User: How can a binder grip a patch where greasy side chains lie among charged ones, covering the hydrophobic surface without stranding a charge? That is the problem at this site on the bacterial ferredoxin CarAc.

Target: MTAKVRVIFRAAGGFEHLVETEAGVSLMEAAVLNGVDGIEAVCGGACACATCHVYVGPEWLDALKPPSETEDEMLDCVAERAPHSRLSCQIRLTDLLDGLTLELPKAQS

Starting nanobody: QLQLVESGGGLVQAGGSMRLSCAASRNISNDVVGWHRQAPGKQRELVAKIFRTSTSYADSVKGRFTISRDNTKNTVYLQMNSLKVEDTAVYYCAALDKEYGENYWGQGTQVTVSS

Structure prediction before any mutation:
Amino acid sequence: MTAKVRVIFRAAGGFEHLVETEAGVSLMEAAVLNGVDGIEAVCGGACACATCHVYVGPEWLDALKPPSETEDEMLDCVAERAPHSRLSCQIRLTDLLDGLTLELPKAQS
Amino acid sequence: QLQLVESGGGLVQAGGSMRLSCAASRNISNDVVGWHRQAPGKQRELVAKIFRTSTSYADSVKGRFTISRDNTKNTVYLQMNSLKVEDTAVYYCAALDKEYGENYWGQGTQVTVSS
Repeated sequence: MTAKVRVIFRAAGGFEHLVETEAGVSLMEAAVLNGVDGIEAVCGGACACATCHVYVGPEWLDALKPPSETEDEMLDCVAERAPHSRLSCQIRLTDLLDGLTLELPKAQS
Repeated sequence: QLQLVESGGGLVQAGGSMRLSCAASRNISNDVVGWHRQAPGKQRELVAKIFRTSTSYADSVKGRFTISRDNTKNTVYLQMNSLKVEDTAVYYCAALDKEYGENYWGQGTQVTVSS
């Protein structure tokens, strides 16, 4: 049995969607499986044609592994890249990330 | 690769106090560090975690346990007060290593609380 992780997705309009999921899934999987609007998995396995973009809460940014070169290149394709932009498919949840906060962009690329 | 070594465990009477230490092989001031425990026959559970100035605790230990750290020694502490028999467990230190994005675990230290 895996540990539970709570993740907060904040929509562009300010609405917060609290998701409780299992450690070991990706942040994208947690969002999709729990019906969070504004995250897509359009490319299915081509590792995000930039449709799983999120902004990482500023208190969490330095807790995460920085984006790989591949993720960094894909982030250039999102609609509005910011320094705290990440592709949610690239963030694997562990129990130490309990309480992780994300903001959803207004539009995916 | 990050290495974590726990110490400070042992036998203590109920109502007593004990402090555990988790020494890291590198600076962990910007990593999320947590204390977990596993009692016999139970799943490992997160007890306390610290990231920068933010701390959080499992409900079962709030008010009794305090996590803190000394960045000059690359060490995280768990101060355990008002110990109960049900606190008996192997206590593990873990850190979310941001270079690899995975939890790294120590070997554990036994805490036994006798009545």

Expert: The site joins helical residues E59, W60, D62 and A63 to loop residues including K65, R92, T94, D95, L96, L97 and D98. All structures and binding effects here are computed rather than measured, and may be mistaken. Each variant is built on and compared with the template, the best design so far.

User: Would K49Y/F51Y/A95I be a gain or a loss for binding?

Expert: A large predicted loss. In CDR2, K49 hydrogen-bonds to the backbone of target L96 and D98, and F51 rests on target A63; CDR3's A95 only grazes target L96. The variant has no reliable pose, and no single change can be blamed.

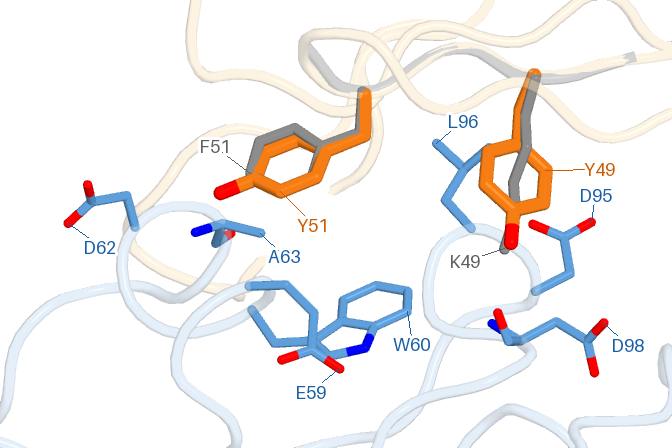
K49Y/F51Y overlaid on the template's pose near target A63, L96 and D98, with old side chains gray, new ones orange and target residues blue. Only one of the repeated predictions is pictured each time, with dashes for its possible hydrogen bonds; the text goes by what most predictions agree on, which may be fewer bonds.

User: Determine whether binding rises after F51H/R52S/A95K.

Expert: No, predicted binding stays flat. S52 gives up the salt bridge to target D62, but H51 hydrogen-bonds to that residue and leans on target W60, perhaps compensating. Binder K95 remains marginal, and the template stands.

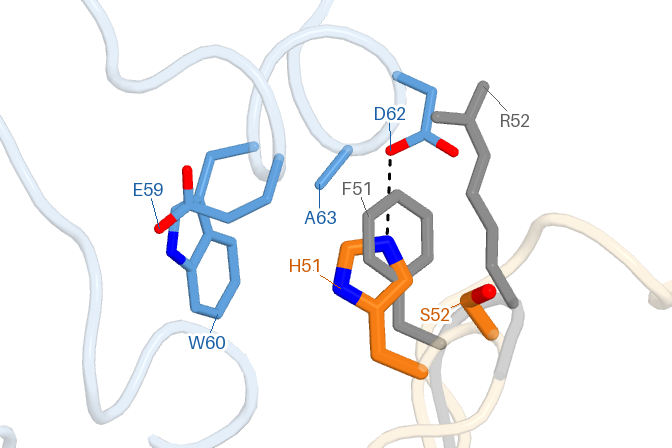
F51H/R52S beside target W60, D62 and A63.

User: What's the binding verdict on K49Y/R52Y/K98N?

Expert: Unfavorable: much weaker predicted binding, with no dependable pose. Besides binder K49 and R52, this replaces CDR3's K98, which hydrogen-bonds to the target's D62 backbone and lies against its A63 and K65. Losing these positive charges plausibly hurts at an acidic site.

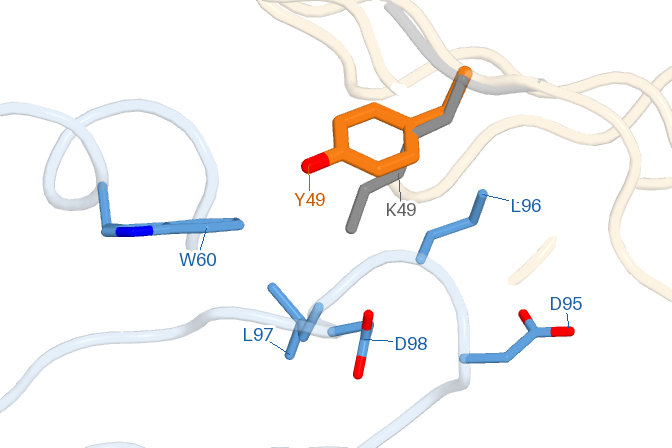
K49Y overlaid on the template's pose near target L96 and D98.

User: Does R52K leave binding intact?

Expert: Yes, essentially untouched in the prediction. Lysine keeps the packing and salt bridge with target D62, so either positive side chain seems to serve. The template keeps R52.

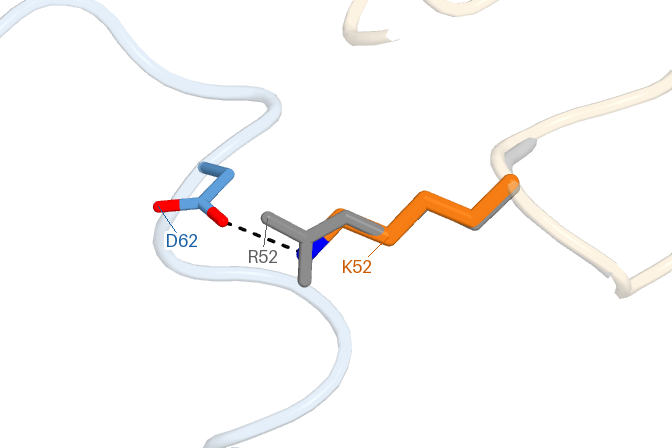
R52K beside target D62.

User: Would you expect N103R to help this binder engage the target?

Expert: No, it should hinder engagement severely. CDR3's N103 hydrogen-bonds to target T94 and D95 and nestles against target L96. Arginine is probably too long to replace that compact amide, and the variant cannot be confidently placed.

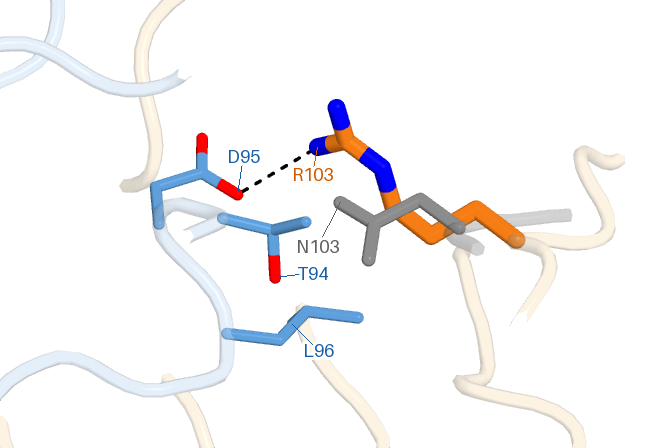
N103R with target T94, D95 and L96.

User: I'm curious whether G101D leaves the target bound more firmly than the template does.

Expert: No, less firmly, as modelled. Binder G101 skims target K65, R92 and T94, while aspartate settles against R92. That contact doesn't explain the loss; perhaps CDR3 needs glycine's backbone freedom.

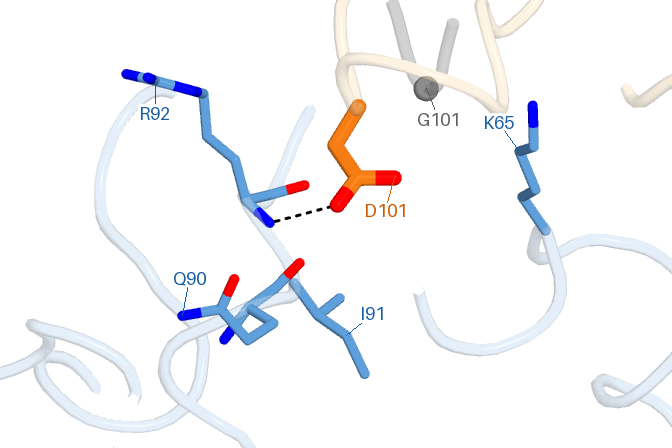
G101D near target K65 and R92.

User: Would F51V/R52Y/L96M be a gain or a loss?

Expert: A predicted loss. Binder V51 meets target W60, M96 adds target T94 to its contacts with target L96 and L97, and S54 bonds to target E59. But Y52 forfeits the salt bridge and binder N103 lets go of target T94, which may outweigh those additions.

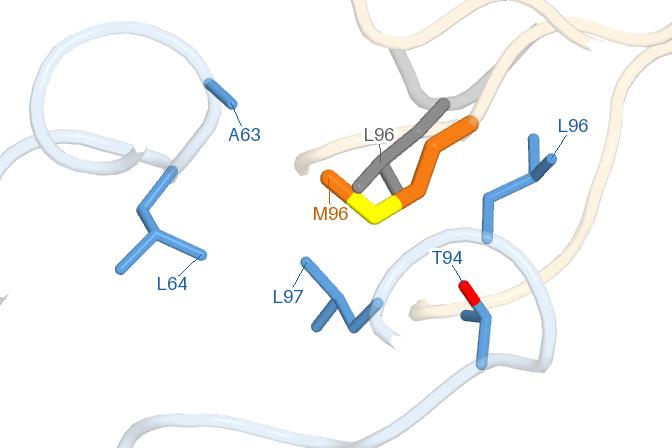
L96M among target T94, L96 and L97.

User: Determine whether binding rises after R52D/L96N/K98F.

Expert: No, predicted binding falls sharply, and no trustworthy pose emerges. The changes put an acid where arginine pairs with target D62, a polar amide where leucine meets the target's leucines, and a ring in place of a hydrogen-bonding lysine. Any could contribute.

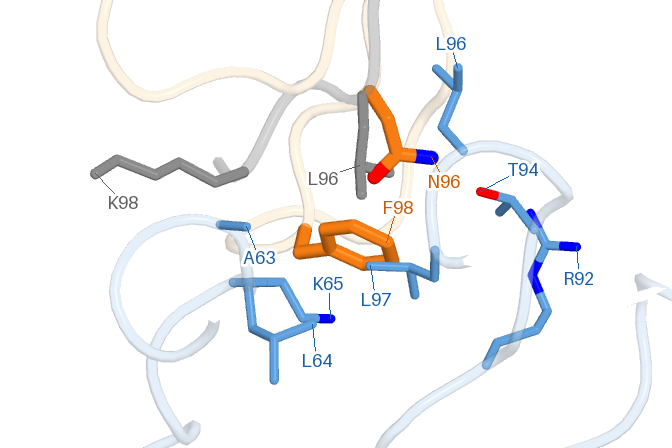
L96N/K98F overlaid on the template's pose near target A63, K65, L96 and L97.

User: What's the verdict on V33P?

Expert: Unfavorable: far weaker computed binding, without a reliable pose. CDR1's V33 hardly reaches target L96, so lost contact explains little. Proline removes a backbone hydrogen-bond donor and may distort the local fold.

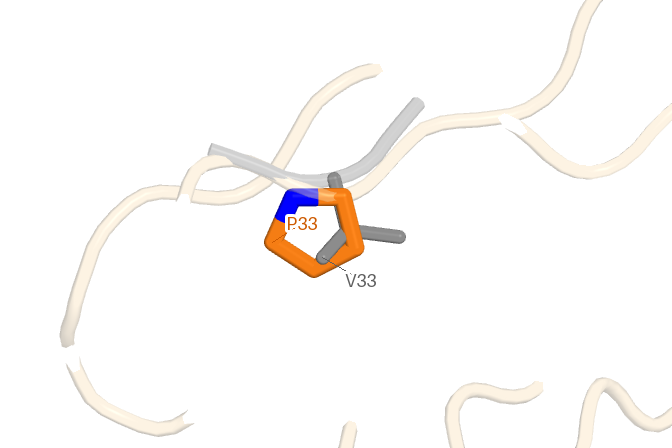
V33P overlaid on the template's pose, with no target residue close enough to draw.

User: Does V32M leave binding intact?

Expert: Yes, predicted binding is about the same. CDR1's V32 touches target L96, and methionine extends to target W60 and A63 too. Ordering a flexible side chain may offset the extra packing, and the change is not kept.

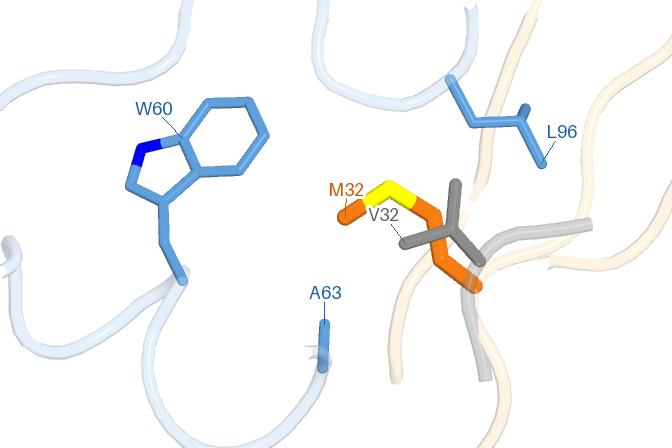
V32M beside target W60, A63 and L96.

User: Would you expect F51E to help?

Expert: No, it should hinder engagement greatly. The ring resting on target A63 becomes a carboxylate near target E59 and D62. Repulsion is a likely cause, though there is no dependable pose to show it.

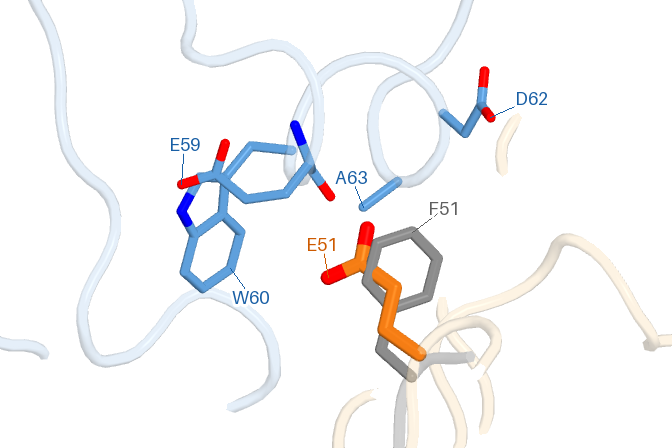
F51E with target E59, W60, D62 and A63.

User: Does K98G leave the target bound more firmly?

Expert: No, less firmly in the prediction. Glycine loses the hydrogen bond to the target's D62 backbone and merely brushes its A63 and K65. A new contact between binder Q43 and target M1 apparently cannot compensate.

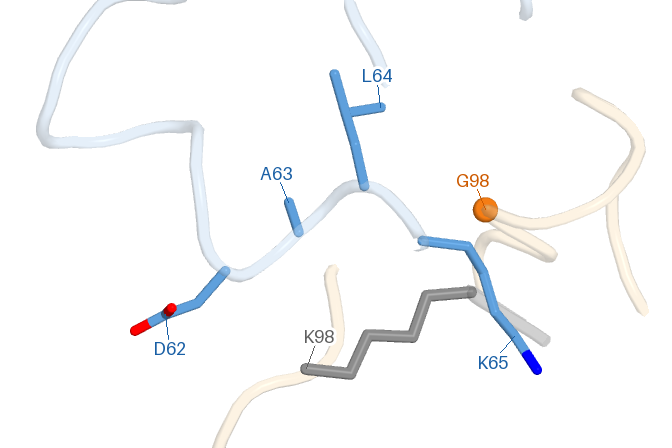
K98G near target D62, A63 and K65.

User: Would K98Y be a gain or a loss?

Expert: A large predicted loss, with no convincing placement. Since glycine costs less, a rigid ring probably adds a poor fit to the loss of lysine's charge and slender reach.

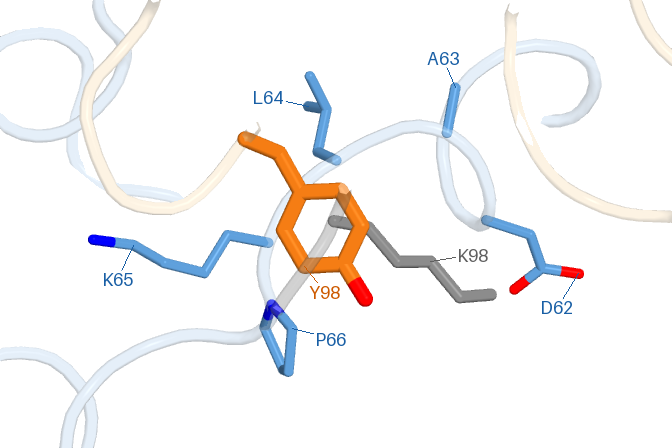
K98Y overlaid on the template's pose near target D62, A63 and K65.

User: Determine whether binding rises after L96D.

Expert: No, computed binding falls steeply, and the pose becomes uncertain. The binder's L96 sits against the target's L96 and L97. Aspartate there would presumably shed water without finding a partner for its charge.

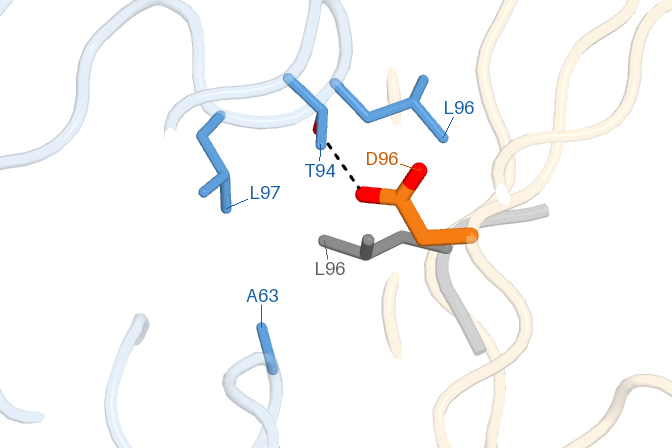
L96D with target T94, L96 and L97.

User: What's the verdict on E99V/Y100F/N103S?

Expert: Unfavorable: weaker predicted binding. Binder positions 99 and 100 only skim target K65, before and after, whereas the shorter S103 loses the hydrogen bonds to target T94 and D95. That makes N103S the suspect, though it is not isolated.

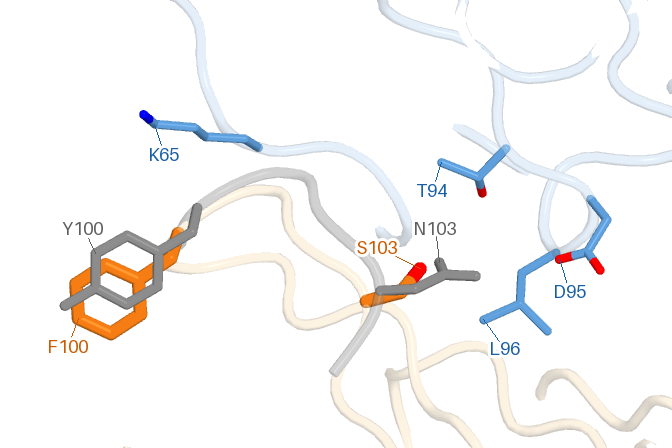
Y100F/N103S near target K65, T94 and D95.

User: Does V32P leave binding intact?

Expert: Yes, and it improves predicted binding, so this becomes the template. P32 keeps target L96 and adds A63. Binder F51 gains target E59 and W60, R52 trades its bridge to target D62 for packing on E59, and K49 loses its bond to the target's L96 backbone. Methionine also reaches target A63 without benefit, so proline may work by shaping the loop.

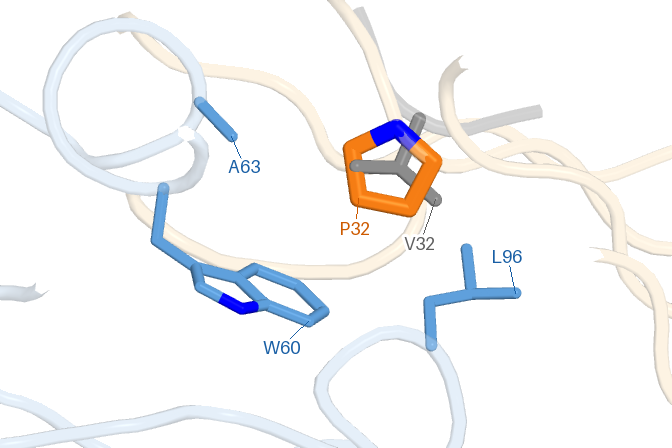
V32P beside target W60, A63 and L96.

User: Would you expect L96Y to help?

Expert: No, modelled engagement seems unaffected. In this template the binder's L96 rests on target L97. Tyrosine adds target L64, T94 and L96, but binder P32 loses target A63. The ring appears to fit without advantage, so leucine stays.

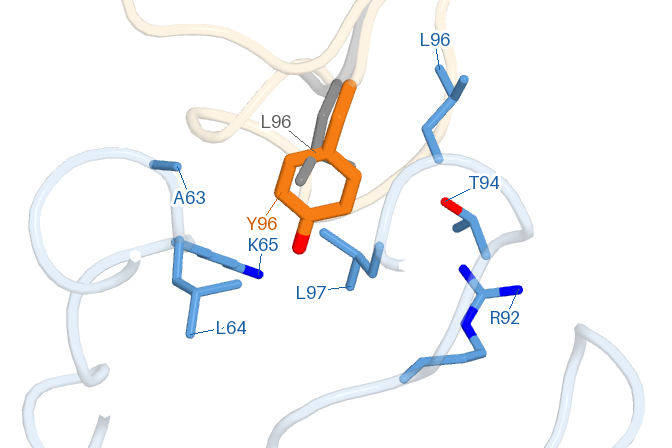
L96Y among target L64, T94, L96 and L97.

User: I'm curious whether G34K/K49N/G101N gives a firmer hold.

Expert: No, a far weaker one is predicted, with no reliable pose. Binder G34, just touching target L96, may have no room for lysine. N49 may fall short of the target's D98 backbone, and N101 may restrict CDR3. Their effects cannot be separated.

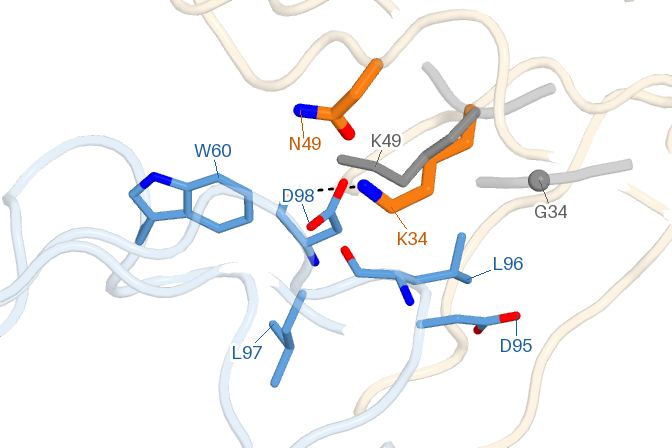
G34K/K49N with target D95, L96 and D98.

User: Would L96I/E99L/Y100N be a gain or a loss?

Expert: A predicted gain, and all three changes are kept. Binder I96 contacts both target L96 and L97, and K49 regains its bond to the target's L96 backbone, though F51 leaves target A63. Binder L99 and N100 still only graze target K65. Isoleucine's branching may fit better, or removing an acid may help; neither is tested alone.

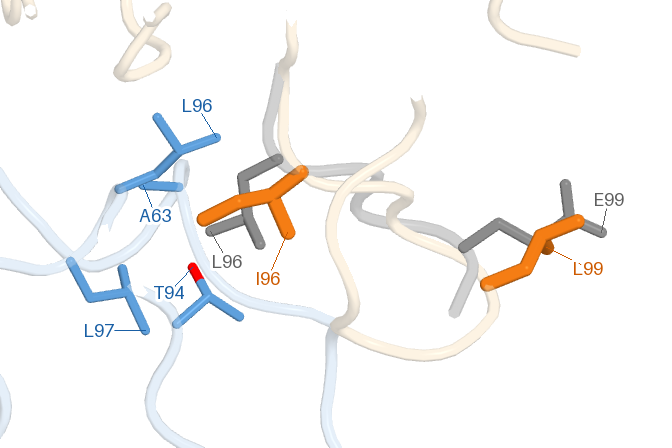
L96I/E99L with target T94, L96 and L97.

User: Which design is best overall, and what does this target want?

Expert: The best carries V32P/L96I/E99L/Y100N. Its predicted binding is far better than the starting nanobody's, with moderate confidence in the interface.

Its sequence: QLQLVESGGGLVQAGGSMRLSCAASRNISNDPVGWHRQAPGKQRELVAKIFRTSTSYADSVKGRFTISRDNTKNTVYLQMNSLKVEDTAVYYCAAIDKLNGENYWGQGTQVTVSS

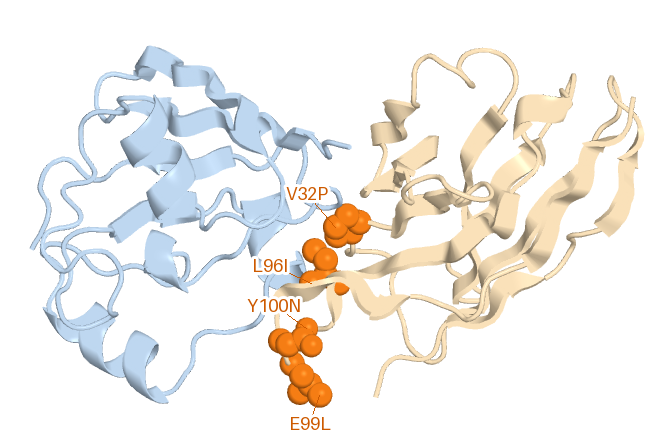
The final complex, with target pale blue, binder pale orange and side chains that differ from the start as orange spheres.

The predictions favor a hydrophobic center, with binder P32 and I96 covering target A63, L96 and L97, ringed by hydrogen bonds. Binder K49 and K98 reach the target's backbone, N103 pairs with target T94 and D95, and framework H36 also bonds to target D95. At the edges, binder F51 lies on target E59 and W60, and E102 forms a salt bridge with target R92.

Position 52 of the binder accepts arginine or lysine, and its salt bridge appears dispensable. The predictions favor keeping both backbone-binding lysines, the compact amide at 103 and glycine at 101, while avoiding acids at 51, 96 and 101, proline at 33, tyrosine at 98 and arginine at 103.